The target was a nuclear transport factor 2 family protein from Pseudonocardiaceae.

Target sequence: MTATPREVAHRLVEGISEQRWAELPDLYAEDTVVEQPFNPRPAVLRGRGDLAAHFAAAADRPLRVKAKNVVVHETTDPEVVVMEYDYDVDAQGRTGTVGNVLVLRVRDGRIVSSRDYHDHGAIAAIVAG

Starting nanobody, numbered sequentially along the chain: QVQLVESGGGLVQTGDSLRLSCAASGRTFSDYLMGWFRQAPGKERELVAAIGAKSGVAYYADFAKGRFTISRDNAKNMLYLRMSSLKPEDTAVYYCAAVRKEYSVGYFSGYAYWGQGTQVTVSS

All structures and binding effects described here were predicted by computation, not measured.

## Design 1

The nanobody mutations Gly52Asp, Ser109Arg and Gly110Glu were predicted to impair binding relative to the starting design. Gly52 had lain just within reach of target Ala56 and Asp60, and Gly110 near target Asp50, while Ser109 had no stable contact. The variant could not be placed reliably, but putting carboxylates beside two target aspartates plausibly caused repulsion.

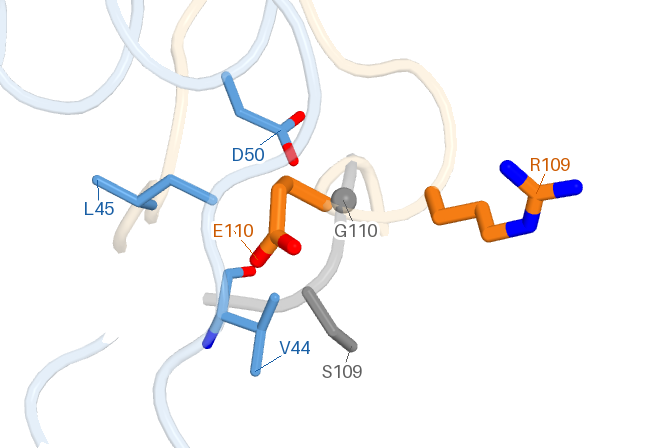
Ser109Arg and Gly110Glu are overlaid on the earlier pose near target Val44, Leu45 and Asp50, with old side chains gray, new ones orange and target residues blue. The close-ups each come from a single predicted structure, whose polar contacts are dashed; the text counts only contacts that most of the models share.

## Design 2

With Tyr59Glu and Tyr107Asp, computed binding went down from the starting level. Tyr59 had packed against target Pro25, Arg48 and Ala52 and hydrogen-bonded to Asp26, while Tyr107 had rested on target Arg41. No dependable pose emerged, though a glutamate at 59 would offer less packing surface and might repel target Asp26.

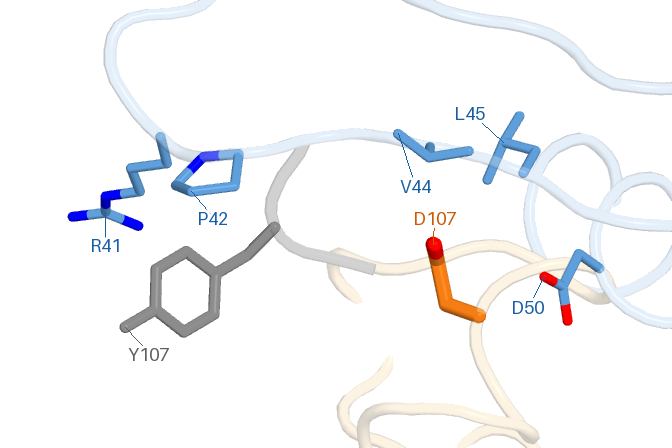
Tyr107Asp is overlaid on the earlier pose near target Arg41, Pro42 and Asp50.

## Design 3

Leu33Asn, Tyr103Gly and Gly106Lys came out behind the start in the prediction. Leu33 had packed against target Ala57, Gly106 had made a backbone hydrogen bond to target Asn39, and Tyr103 had no regular partner. The new contacts were uncertain, but polar asparagine may have suited the alanine poorly, and lysine may have disturbed the loop.

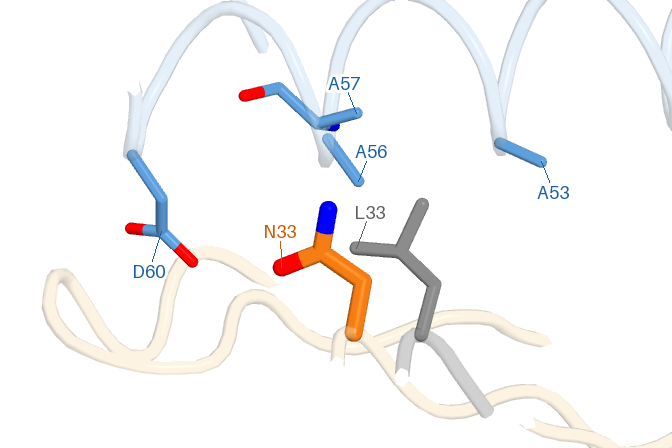
Leu33Asn is shown with target Ala53, Ala56, Ala57 and Asp60.

## Design 4

Tyr103His, Val105Leu and Tyr111Val gave a predicted loss, so the start remained the running best. Only Tyr111 had made a firm contact, with target Ala53; Val105 had merely grazed target Gln36, His54 and Arg61. A valine at 111 might fall short of that alanine, although the geometry was too uncertain to tell.

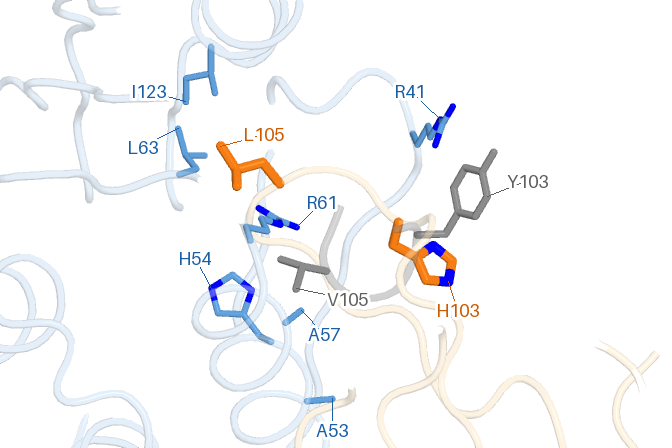
Val105Leu and Tyr103His are overlaid on the earlier pose near target His54, Ala57 and Arg61.

## Design 5

Lys54Thr and Tyr107Gly were predicted to improve binding, and both entered the running best. Thr54 kept the backbone hydrogen bond to target Asp60, which needs no particular side chain. Gly107 gave up packing against target Arg41 and only skimmed it and Asn39, while nanobody Tyr59 gained packing against target Asp26. These modest shifts did not clearly explain the gain.

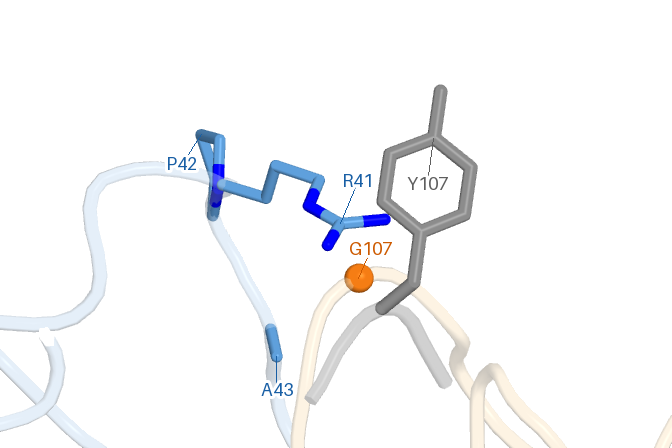
Tyr107Gly is shown with target Arg41, Pro42 and Ala43.

## Design 6

Adding Gly52Gln and Ser55Tyr to the running best was expected to reduce affinity greatly. Ser55 had packed against target Ala59 and hydrogen-bonded to Asp60 through both backbone and side chain, with nanobody Gly52 close by. No reliable complex was obtained, perhaps because two bulky side chains crowded a loop that lay close to the target.

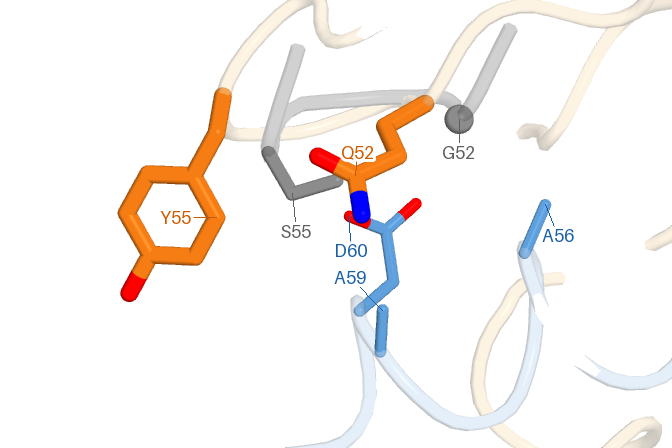
Ser55Tyr and Gly52Gln are shown with target Ala56, Ala59 and Asp60.

## Design 7

Leu33Ser, Ile51Trp, Thr54Met and Tyr59Met produced a large predicted loss. Leu33 had covered target Ala56 and Ala57, Ile51 had brushed Ala56, and Thr54 and Tyr59 had hydrogen-bonded to target Asp60 and Asp26, respectively. Reduced packing, the missing tyrosine hydroxyl or the bulk of tryptophan could each have contributed, but the variant's placement remained unresolved.

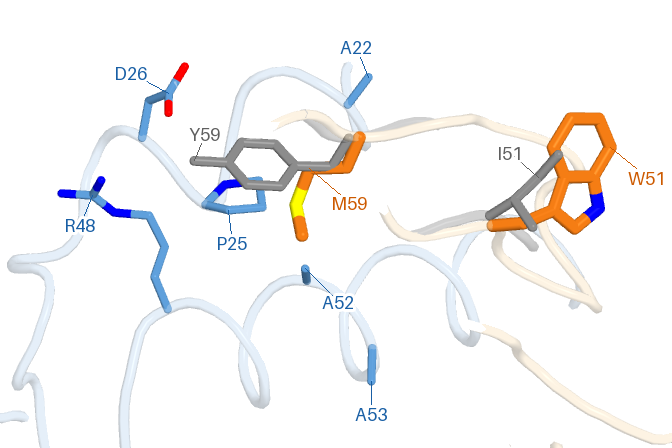
Tyr59Met and Ile51Trp are overlaid on the earlier pose near target Pro25, Asp26, Arg48 and Ala52.

## Design 8

The pair Tyr59Phe and Phe108Gly came out behind the running best in the prediction. Phe59 still packed against target Pro25 and Ala52 but lost Asp26 and Arg48, having no hydroxyl for the aspartate. Gly108 lost contact with target Ala53, which nanobody Leu33 picked up, and nanobody Val57 lost its packing against target Trp21. Either the missing hydroxyl or the missing ring could have mattered.

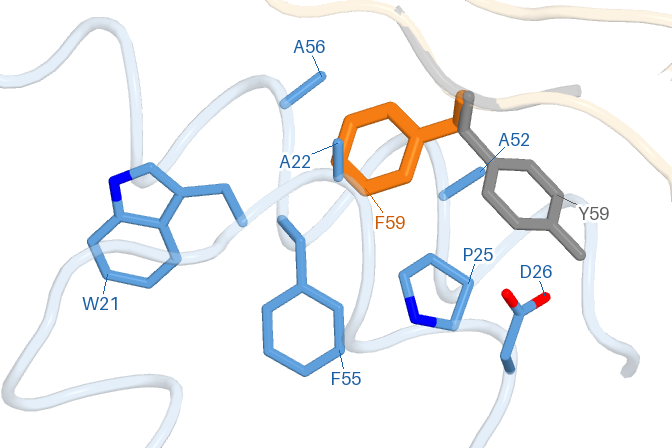
Tyr59Phe is shown with target Trp21, Pro25, Asp26 and Ala52.

## Design 9

After Arg100Gly, Lys101Ala and Tyr111Leu, computed binding went down sharply. Arg100 had no lasting contact, Lys101 had only approached target Asp60, and Tyr111 had lain against target Ala53. The variant had no trustworthy pose. As in Design 4, removing the ring at 111 was a possible cause, as was a change in the shape of the CDR3 loop.

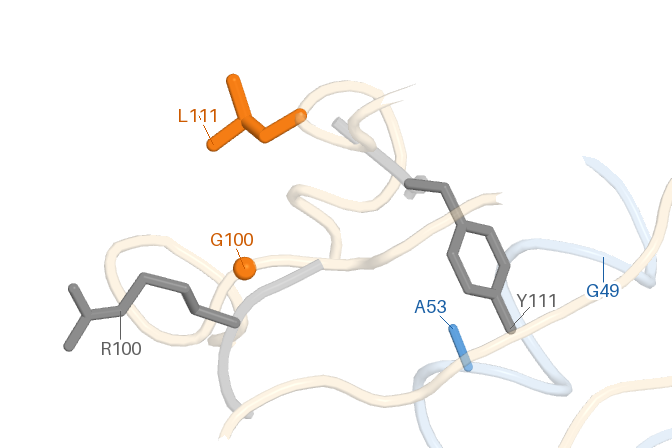
Tyr111Leu and Arg100Gly are overlaid on the earlier pose near target Gly49 and Ala53.

## Design 10

Ser55Ala, Val57Tyr and Gly107His were expected to enhance affinity over Design 5, making this the running best. Tyr57 kept valine's contacts with target Trp21, Ala22 and Ala59, added Phe55 and Ala56, and hydrogen-bonded to the backbone of Ala52. His107 only grazed target Arg41.

Nanobody residues 53 and 55 lost their hydrogen bonds to target Asp60, but nanobody Lys101 formed a salt bridge to it and Tyr103 a hydrogen bond. The additions apparently outweighed both those losses and a new like-charge approach between nanobody Glu46 and target Glu30.

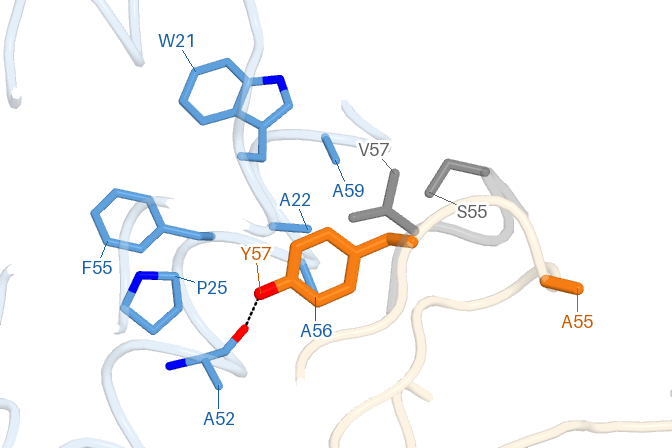
Val57Tyr and Ser55Ala are shown with target Trp21, Ala52, Phe55 and Ala59.

## Design 11

Ala55Ser, Tyr103Asp, Ser104Ala and Val105Leu brought a predicted gain and were all carried forward. Ser55 regained both hydrogen bonds to target Asp60, and the backbone bond from nanobody Ala53 returned, while nanobody residues 101 and 103 released that aspartate. Leu105 packed against target Ala57 and Arg61, whereas valine had met His120, Ile123 and Ala124. Ala104 came into light contact with target Ala53, His54 and Ala57.

The restored bonds and new nonpolar packing probably helped, although Val105Leu had also been part of the predicted loss in Design 4.

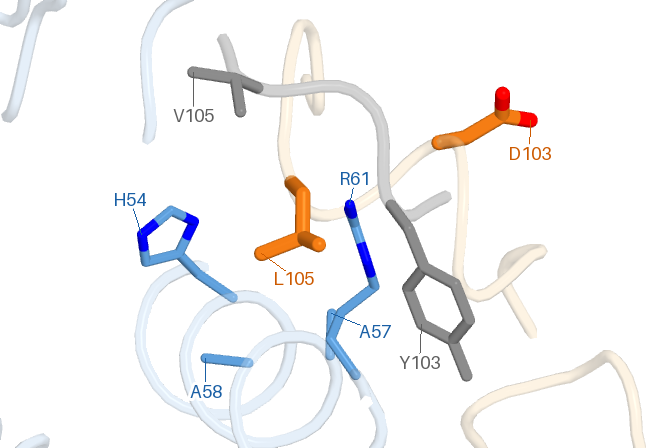
Val105Leu and Tyr103Asp are shown near target Ala57 and Arg61, with the previous nanobody overlaid on the new pose.

## Design 12

Leu33Met, Ser55Glu, Tyr59Glu and Gly106Leu were predicted to impair binding severely, leaving Design 11 as the running best. Ser55 and Tyr59 had hydrogen-bonded to target Asp60 and Asp26, so glutamates probably replaced attraction with repulsion. Packing by Leu33 and the bond from Gly106 to target Asn39 were also at risk, but no convincing pose was available to check.

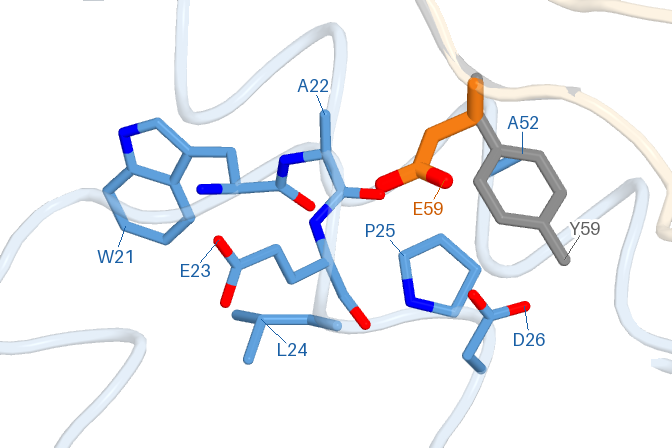
Tyr59Glu is overlaid on the earlier pose near target Pro25, Asp26 and Ala52.

## Design 13

Thr54Lys, Tyr57Val, Leu105Ser and His107Ser came out far behind in the prediction. Val57 lost target Ala52, Phe55 and Ala56, while Ser105 lost target Arg61 and scarcely reached Ala57. Lys54 kept its backbone bond to target Asp60, though nanobody Ser55 stopped packing there. Ser107 added a hydrogen bond to the backbone of target Arg41, apparently too little to offset the combined loss of packing.

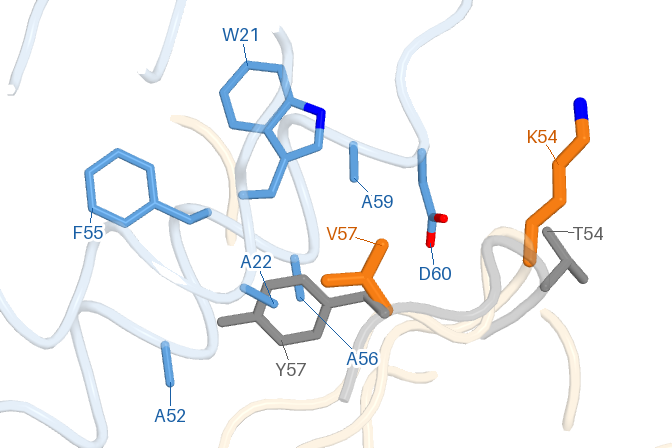
Tyr57Val and Thr54Lys are shown with target Trp21, Phe55, Ala56 and Asp60.

## Design 14

Tyr57Val with Phe108Lys was expected to reduce affinity relative to Design 11. Val57 again retained only target Trp21, Ala22 and Ala59, and Lys108 traded packing against target Ala53 for a glancing contact with Ala43. Nanobody Ala104 gained packing against target Ala53, and Gly110 a backbone bond to target Asp50, but these seemingly did not compensate.

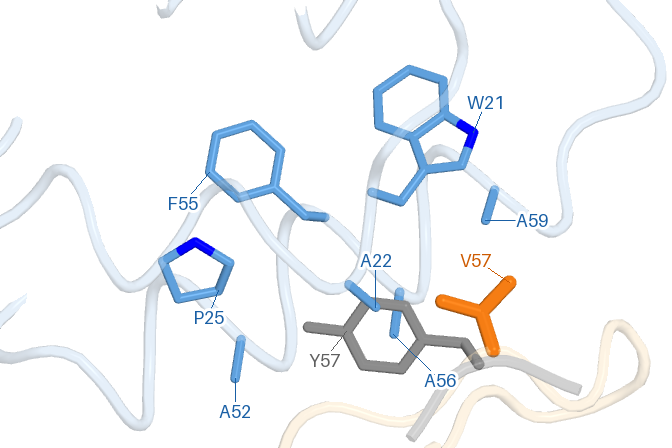
Tyr57Val is shown with target Trp21, Ala22, Phe55 and Ala59.

## Design 15

With Leu33Val and Tyr57Val, computed binding went up over Design 11, and both mutations were kept. Val33 packed against target Ala53 and Ala57, where leucine had met Ala56 and Ala57, and nanobody Thr54 added a side-chain hydrogen bond to target Asp60. Val57 shed the same contacts as in Designs 13 and 14, suggesting that the accompanying mutations decided the differing outcomes.

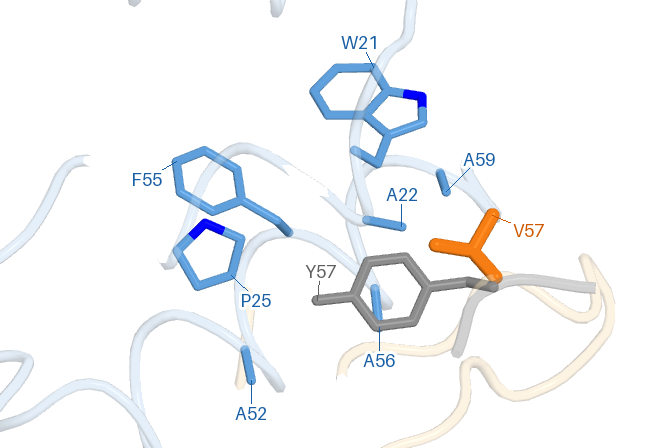
Tyr57Val is shown with target Trp21, Ala22, Ala52 and Ala59.

## What the predictions favored

Design 15 was the overall best, far ahead of the start in predicted binding. It carried Leu33Val, Lys54Thr, Tyr103Asp, Ser104Ala, Val105Leu and Tyr107His.

Final sequence: QVQLVESGGGLVQTGDSLRLSCAASGRTFSDYVMGWFRQAPGKERELVAAIGATSGVAYYADFAKGRFTISRDNAKNMLYLRMSSLKPEDTAVYYCAAVRKEDALGHFSGYAYWGQGTQVTVSS

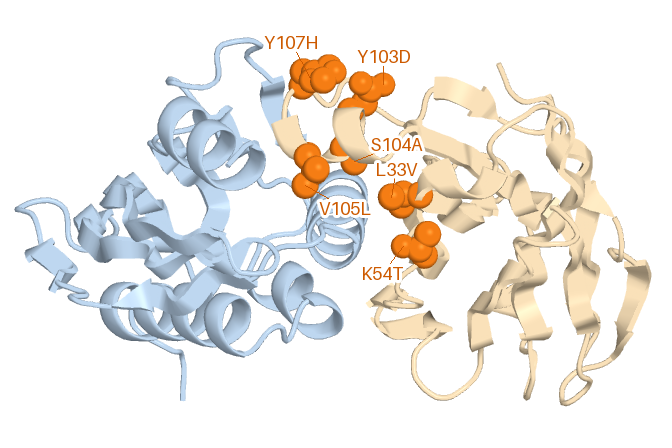
The final complex is shown with the target pale blue, the nanobody pale orange and side chains that differ from the start as orange spheres.

The predictions favored a nanobody that offered hydrogen bonds to two target aspartates. Asp60 was held by the backbone of nanobody residues 53 to 55 and the small hydroxyl side chains of Thr54 and Ser55. Asp26 was met by nanobody Tyr59 and a salt bridge from Lys65.

The target's alanine-rich helix was best matched by nonpolar surface from nanobody Val33, Ala104 and Leu105 and the rings of Phe108 and Tyr111. Nanobody position 57 accepted valine or tyrosine against target Trp21, Gly106 supplied a backbone bond to target Asn39, and position 107 tolerated very different sizes.

Because mutations always came in groups, the cautions for single positions remained inferences. The predictions favored avoiding acidic side chains at nanobody positions 52, 55, 59 and 110, bulk at 52, 55 and 106, polar residues at 33 and 105, and loss of the rings at 59, 108 and 111.